Mutating a nanobody against an HTH LytTR-type domain-containing protein

The target is an HTH LytTR-type domain-containing protein from Betaproteobacteria: MESAIGWEAAHRGPESTSKRRRLALKSGSRTFLVDVEQVDWVEAAGNYLVFHAGRERYTVRLTMREMEPRLAAANIVRIHKSTFVNLDRVKSIEPIHAGDHLVTLQDGTELVMSRTYRPRVNAALFLDDSPR

The starting nanobody, numbered sequentially rather than by an antibody scheme, is: QVQLQESGGGLVQAGGSLRLSCAASGSTDDDLTMGWYRQAPGKQREFVAISAPVNNSQAGSVKGRFTISRDNAKNTVYLQMNSLEPEDTAVYYCNVRLGIEQYWGQGTQVTVSA

Co-folded model of the target and the binder:
Amino acid sequence: MESAIGWEAAHRGPESTSKRRRLALKSGSRTFLVDVEQVDWVEAAGNYLVFHAGRERYTVRLTMREMEPRLAAANIVRIHKSTFVNLDRVKSIEPIHAGDHLVTLQDGTELVMSRTYRPRVNAALFLDDSPR
Amino acid sequence: QVQLQESGGGLVQAGGSLRLSCAASGSTDDDLTMGWYRQAPGKQREFVAISAPVNNSQAGSVKGRFTISRDNAKNTVYLQMNSLEPEDTAVYYCNVRLGIEQYWGQGTQVTVSA
Repeated sequence: MESAIGWEAAHRGPESTSKRRRLALKSGSRTFLVDVEQVDWVEAAGNYLVFHAGRERYTVRLTMREMEPRLAAANIVRIHKSTFVNLDRVKSIEPIHAGDHLVTLQDGTELVMSRTYRPRVNAALFLDDSPR
Repeated sequence: QVQLQESGGGLVQAGGSLRLSCAASGSTDDDLTMGWYRQAPGKQREFVAISAPVNNSQAGSVKGRFTISRDNAKNTVYLQMNSLEPEDTAVYYCNVRLGIEQYWGQGTQVTVSA
């Protein structure tokens, strides 16, 4: 259905406090330039990833493995074999069992975080909470 | 108000299979997080599996033998139980989450004989 493009070389703007990056998400013949900070969460669906950004959905032919390092730089962290979440969108995290947790986003979306991916989430949260 | 109807329990021989169903009705216009818990006599209720709308999780003790799935059009969650063992004998309860509220079914008995 969709075409997929891996992100080409990162956009390089003038030197300022630029943590913002844009993803080039190709769907068919159209390429969408999406601010990575606008992405709320990402799900795997077969050979595709579906990027959820507000009410927009971008379906691209990419794998979780390809995107994980790119998204981690933007605080979008893998929480499940099939799911990334933008940690800035998380409202709450509550235990389910044995280290697995239920993650609730600001918009009410609920996702399972499996214990396998907890260290990555903890590292990202601890780095954000280390102001000393 | 959410109402839950569980079905599919019963008596089965060890090594056999059962499929539990839990249909949610009432104020269920939203995608629900639904799951299964179980309680054996004299023991505390324990987690079996949970299905959020997109992804899921299951207890290590049943991984590989039990599979949770859902039919969103029917607001129904299923628990396919394969390779059943006597220690799986319990009352199985459906659980539905809606916001901070949780709803529980009446339970369905699963009995696994040697």

Every structure here is modelled, and every binding outcome is a prediction drawn from it, not a measurement.

The first step is R97K, in the binder's CDR3, and what it produces is much weaker predicted binding. Arg97 forms a salt bridge with target Glu94 and rests against target Leu102. Lysine keeps both contacts and adds a salt bridge to target Glu110, while binder Pro53 and Asn55 gain packing. These contacts do not explain the loss. The starting design remains the parent.

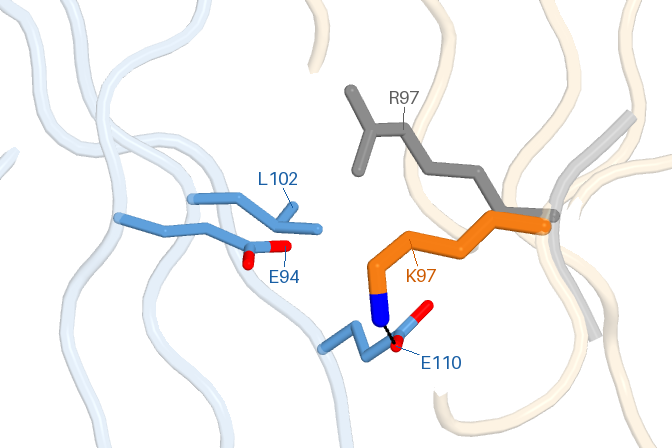
R97K, with the old side chain in gray, the new one in orange, and target Glu94, Leu102 and Glu110 in blue. These views use one predicted model apiece and draw its polar contacts as dashes; only those that persist from model to model count as bonds in the text.

Following I50T/G99E, the binder is predicted to bind much more weakly. In the parent, Ile50 of CDR2 lies against target Ile96, and Gly99 of CDR3 grazes target Glu110. The variant cannot be placed reliably on the target. Threonine may weaken a hydrophobic contact, and glutamate may repel Glu110, but their effects cannot be separated.

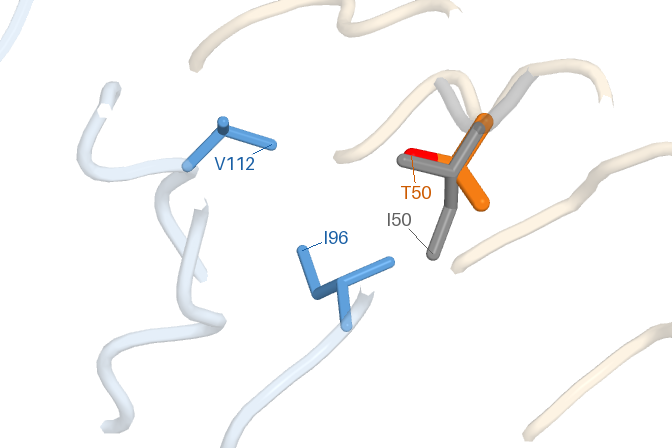
I50T, laid onto the parent's pose, with target Ile96 and Val112.

As a result of N56S/S57A, in CDR2, predicted affinity is gained. Binder residue 56 hydrogen-bonds to target His80 through its backbone, and the bond survives the smaller side chain. Residue 57 trades a hydrogen bond to target Asp100 for simple packing against it. Compact side chains may suit this stretch, though neither mutation can be credited alone. This variant becomes the parent.

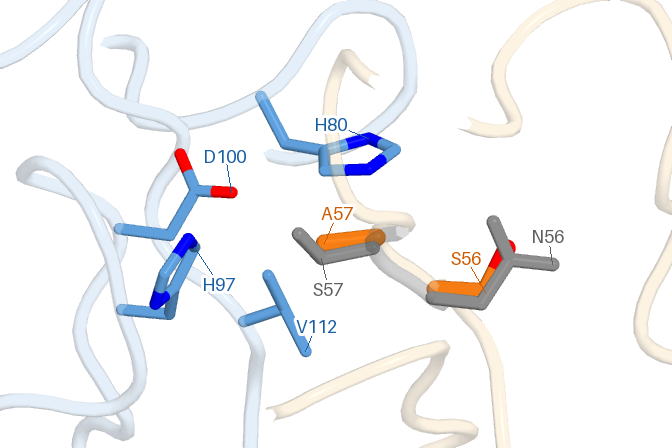
N56S/S57A, with target His80, His97, Asp100 and Val112.

What A57H produces is much weaker computed binding. Histidine restores a hydrogen bond to target Asp100 and packs against Asp100 and Val112, but binder Val54 loses contact with target Glu43. The bulky ring may shift the loop at a cost that the new contacts do not repay. Ala57 stays.

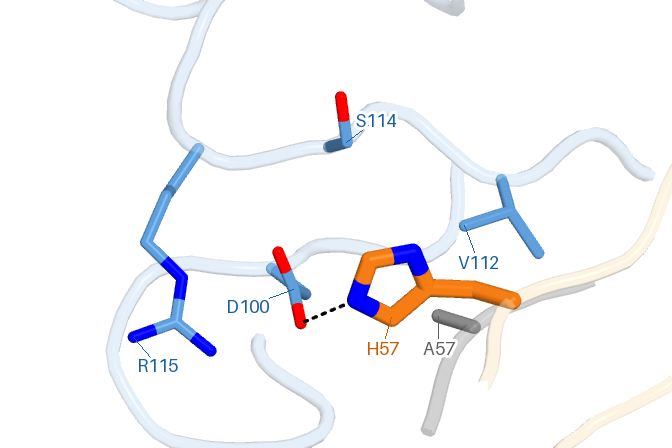
A57H, with target Asp100, Val112, Ser114 and Arg115.

Following T33S/N55H/R97K, the binder is expected to bind far more weakly. Thr33, in CDR1, hydrogen-bonds to target Glu110, and Arg97 pairs with target Glu94. Asn55, in CDR2, nestles against target His80 and Val112 while hydrogen-bonding to Thr83 and the Val112 backbone. With all these polar anchors altered together, no dependable complex emerges, and the parent is kept.

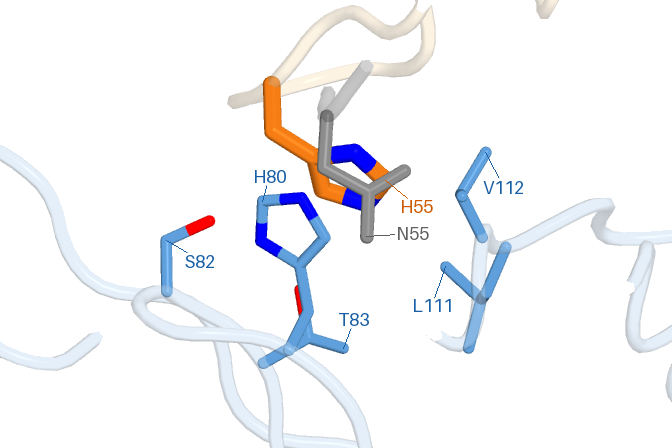
N55H, with target His80, Ser82, Thr83, Leu111 and Val112.

As a result of P53L/N55H/R97K, much predicted affinity is lost. Pro53, in CDR2, only brushes target Glu110 in the parent, and the variant's contacts are too uncertain to read. The mutations shared with the previous step are natural suspects, although removing proline's constraint on the loop may also matter.

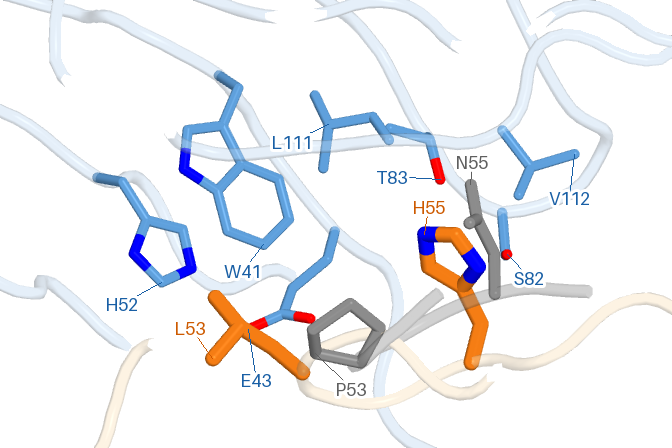
P53L/N55H, with target residues including Trp41, Glu43, Thr83 and Val112.

What N55M/A57K produces is far weaker modelled binding. Methionine cannot reproduce the hydrogen bonds from Asn55 to target Thr83 and Val112. Lysine might in principle pair with target Asp100, but it is much longer than the alanine lying there. The binder finds no convincing position, so either mutation may be responsible.

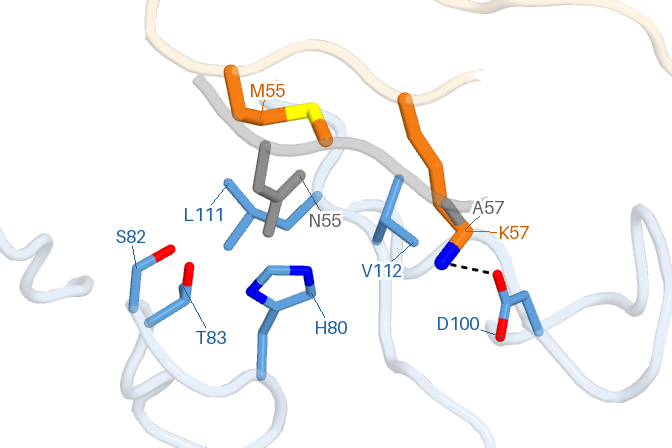
N55M/A57K, with target residues including His80, Thr83, Asp100 and Val112.

Following P53A/R97K, the binder is predicted to bind about as strongly as before. Ala53, which has the amide hydrogen that proline lacks, forms a backbone-to-backbone hydrogen bond with target Glu110. Lys97 again bridges to target Glu94 and Glu110 and touches Leu102. Alanine may offset a cost of lysine, though the parent has also changed since R97K was tried alone. Neither mutation is carried forward.

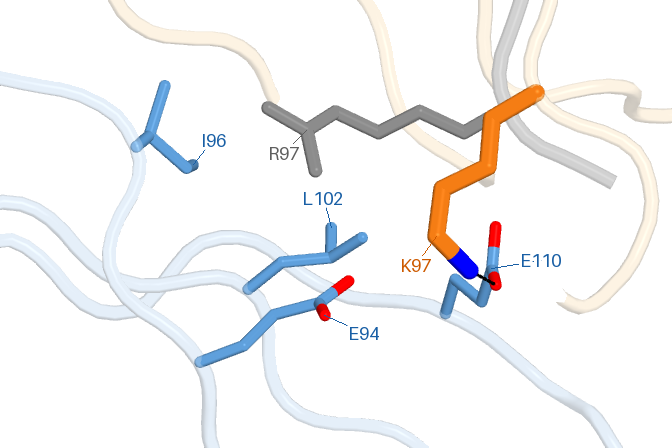
R97K, with target Glu94, Ile96, Leu102 and Glu110.

As a result of N55H alone, computed affinity falls sharply. The contacts of Asn55 with target His80, Thr83 and Val112 give way to an unsettled complex. Histidine can form hydrogen bonds, but its ring probably cannot match the size and geometry of the small amide. This mutation could by itself account for the losses in the earlier combinations containing it.

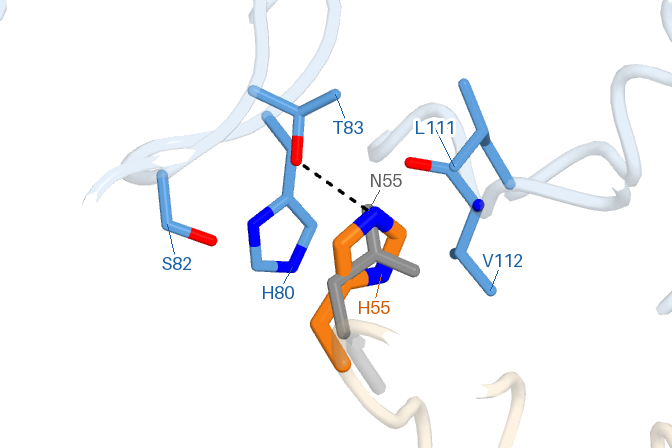
N55H, with target His80, Ser82, Thr83, Leu111 and Val112.

What N55L produces is much weaker predicted binding, again without a trustworthy pose. Leucine resembles asparagine in its branching but offers no side-chain hydrogen bonds to target Thr83 or the Val112 backbone. Taken with histidine and methionine, it suggests that this site needs both compactness and well-placed polar groups. Asn55 stays.

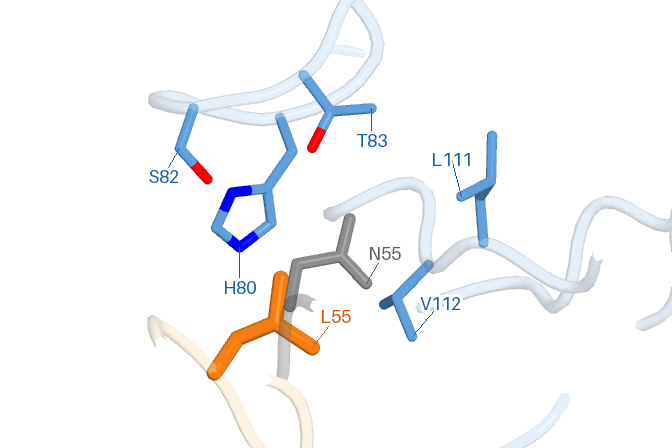
N55L, with target His80, Ser82, Thr83, Leu111 and Val112.

Following A52T, in CDR2, the binder is predicted to bind more strongly. Ala52 touches only target Leu111. Threonine keeps that contact, packs against target Glu110 and hydrogen-bonds to its backbone. A short side chain bearing both a hydroxyl and a methyl group appears to suit a strand that offers polar backbone beside nonpolar surface. This variant becomes the parent.

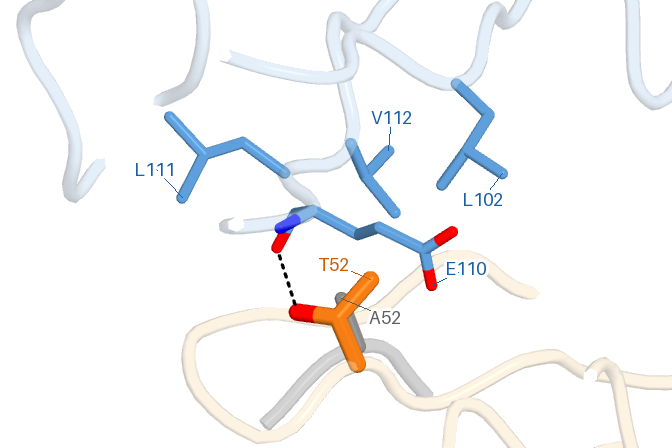
A52T, with target Leu102, Glu110, Leu111 and Val112.

As a result of D31N/L32N/I100G, modelled affinity is gained. Binder residues 31 and 32, in CDR1, and 100, in CDR3, make no lasting contact with the target before or after, so contacts do not explain the gain. Removing a negative charge may help against an acidic site, or the loops may settle differently. All three mutations pass into the new parent.

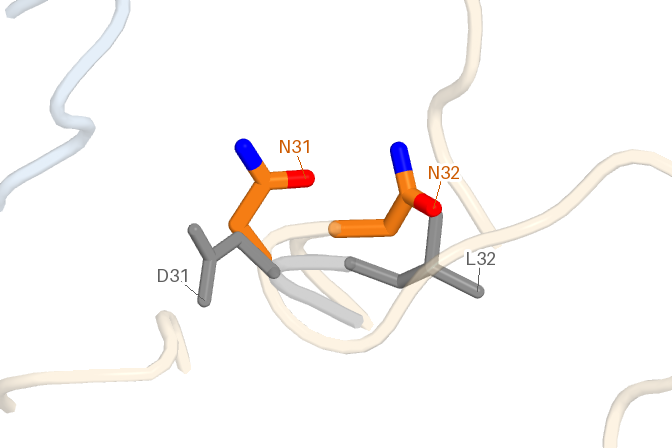
D31N/L32N, with no target residue near enough to be drawn.

What T52S/S56T produces is weaker predicted binding. Ser52 retains the hydrogen bond to the target's Glu110 backbone and the contact with Leu111, but no longer packs against Glu110. Thr56 keeps the backbone bond to target His80. The missing methyl group at position 52 is a plausible cause, though added bulk at 56 may contribute. The parent is kept.

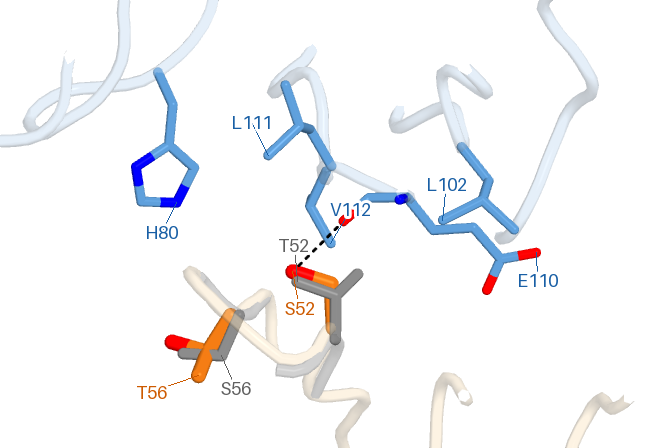
T52S/S56T, with target His80, Leu102, Glu110, Leu111 and Val112.

Following T52A, the binder is expected to bind much more weakly. Alanine still touches target Leu111 but gives up both the hydrogen bond and the packing with Glu110, and binder Val54 loses its own contact with Leu111. The reversion isolates the value of threonine in the current parent.

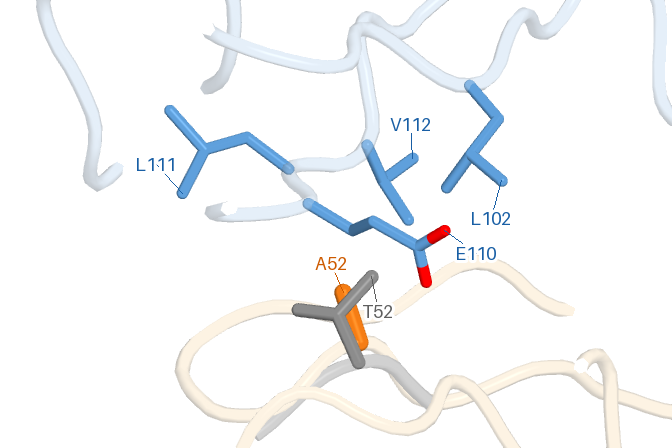
T52A, with target Leu102, Glu110, Leu111 and Val112.

As a result of T52E, a great deal of predicted affinity is lost. No reliable arrangement replaces the fit of Thr52 against target Glu110 and Leu111. Glutamate is probably too long for this spot, and it would bring a negative charge close to that of Glu110.

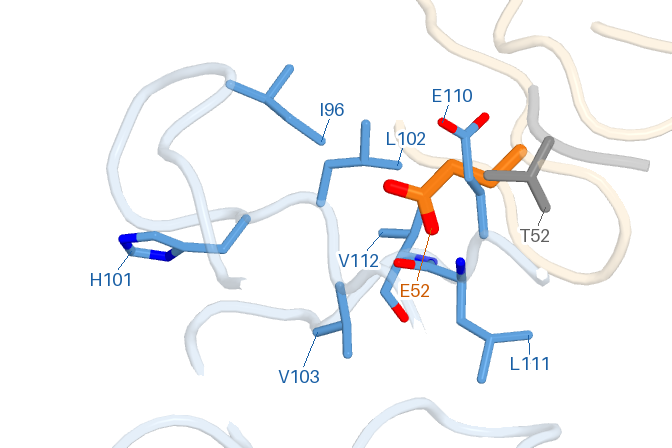
T52E, laid onto the parent's pose, with target residues including Leu102, Glu110 and Leu111.

What T52A/S56P/L98R produces is far weaker computed binding, with the binder's placement left uncertain. T52A is already costly alone. Proline may also distort the backbone through which Ser56 bonds to target His80. Leu98, in CDR3, has no persistent target contact in the parent, and the effect of arginine there is unknown.

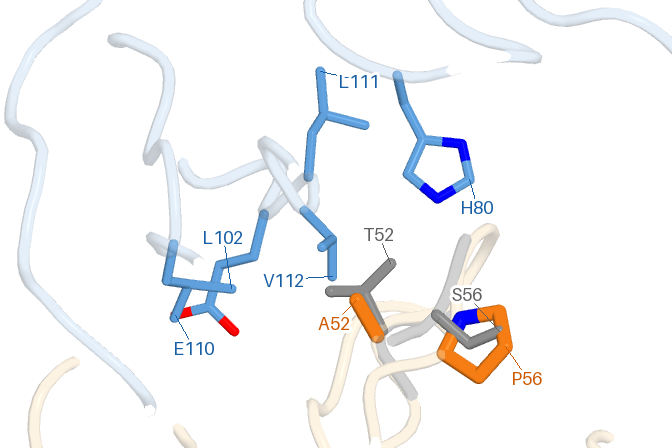
T52A/S56P, with target His80, Leu102, Glu110, Leu111 and Val112.

Following T33S/T52A, the binder is predicted to bind far more weakly. Ser33 keeps the hydrogen bond to target Glu110 and adds another through its own backbone, while binder Asn31 and Pro53 gain packing against target Gly108 and Glu110, respectively. Yet Ala52 and Val54 lose the same contacts as with T52A alone, and the additions apparently do not compensate. The parent stands.

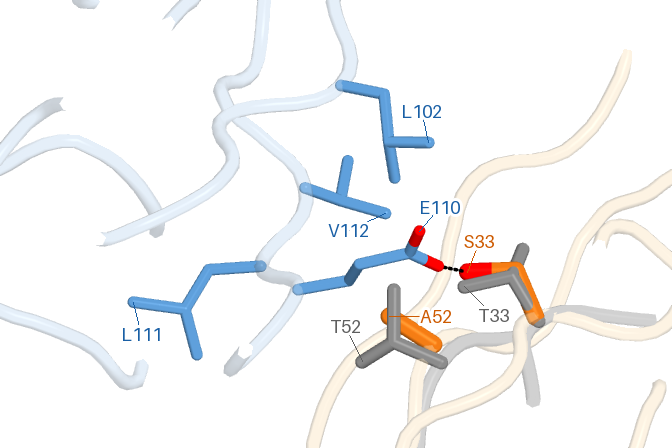
T33S/T52A, with target Leu102, Glu110, Leu111 and Val112.

The best design overall carries D31N/L32N/A52T/N56S/S57A/I100G and is predicted to bind far better than the start, through a confidently modelled interface: QVQLQESGGGLVQAGGSLRLSCAASGSTDDNNTMGWYRQAPGKQREFVAISTPVNSAQAGSVKGRFTISRDNAKNTVYLQMNSLEPEDTAVYYCNVRLGGEQYWGQGTQVTVSA

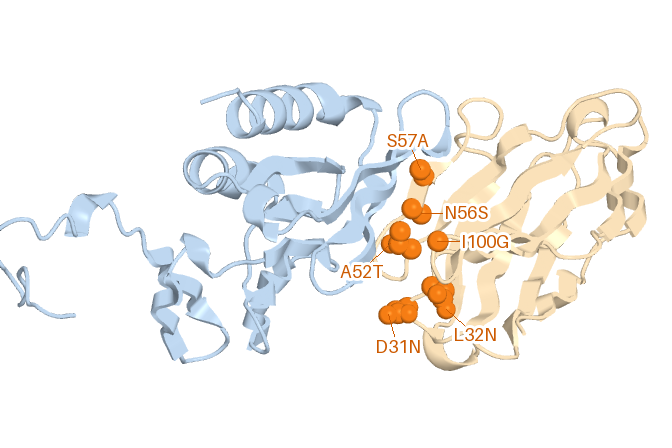
The final complex, with the target in pale blue, the binder in pale orange, and side chains that differ from the start as orange spheres.

Against this target, the predictions favor a CDR2 that fits closely along the strands, using short polar side chains to reach their backbone. The clearest preferences are Thr52, against target Glu110 and Leu111, and Asn55, bonded to target Thr83 and Val112. Small residues are favored at binder positions 56 and 57. The target's Glu110 and Glu94 are met by the hydroxyl of binder Thr33 and the positive charge of Arg97, respectively. Nonpolar packing, little tested here, comes from framework Phe47 on target Ile96 and His97, Ile50 on target Ile96, and Val54 on target Trp41 and Leu111. Away from direct contact, binder Asn31, Asn32 and Gly100 are favored as a group.

The predictions disfavor replacing Asn55, putting alanine or glutamate at 52, adding bulk at 57, and exchanging Arg97 for lysine on its own. They also caution against judging a mutation by its added contacts, since several variants gain contacts yet lose predicted affinity.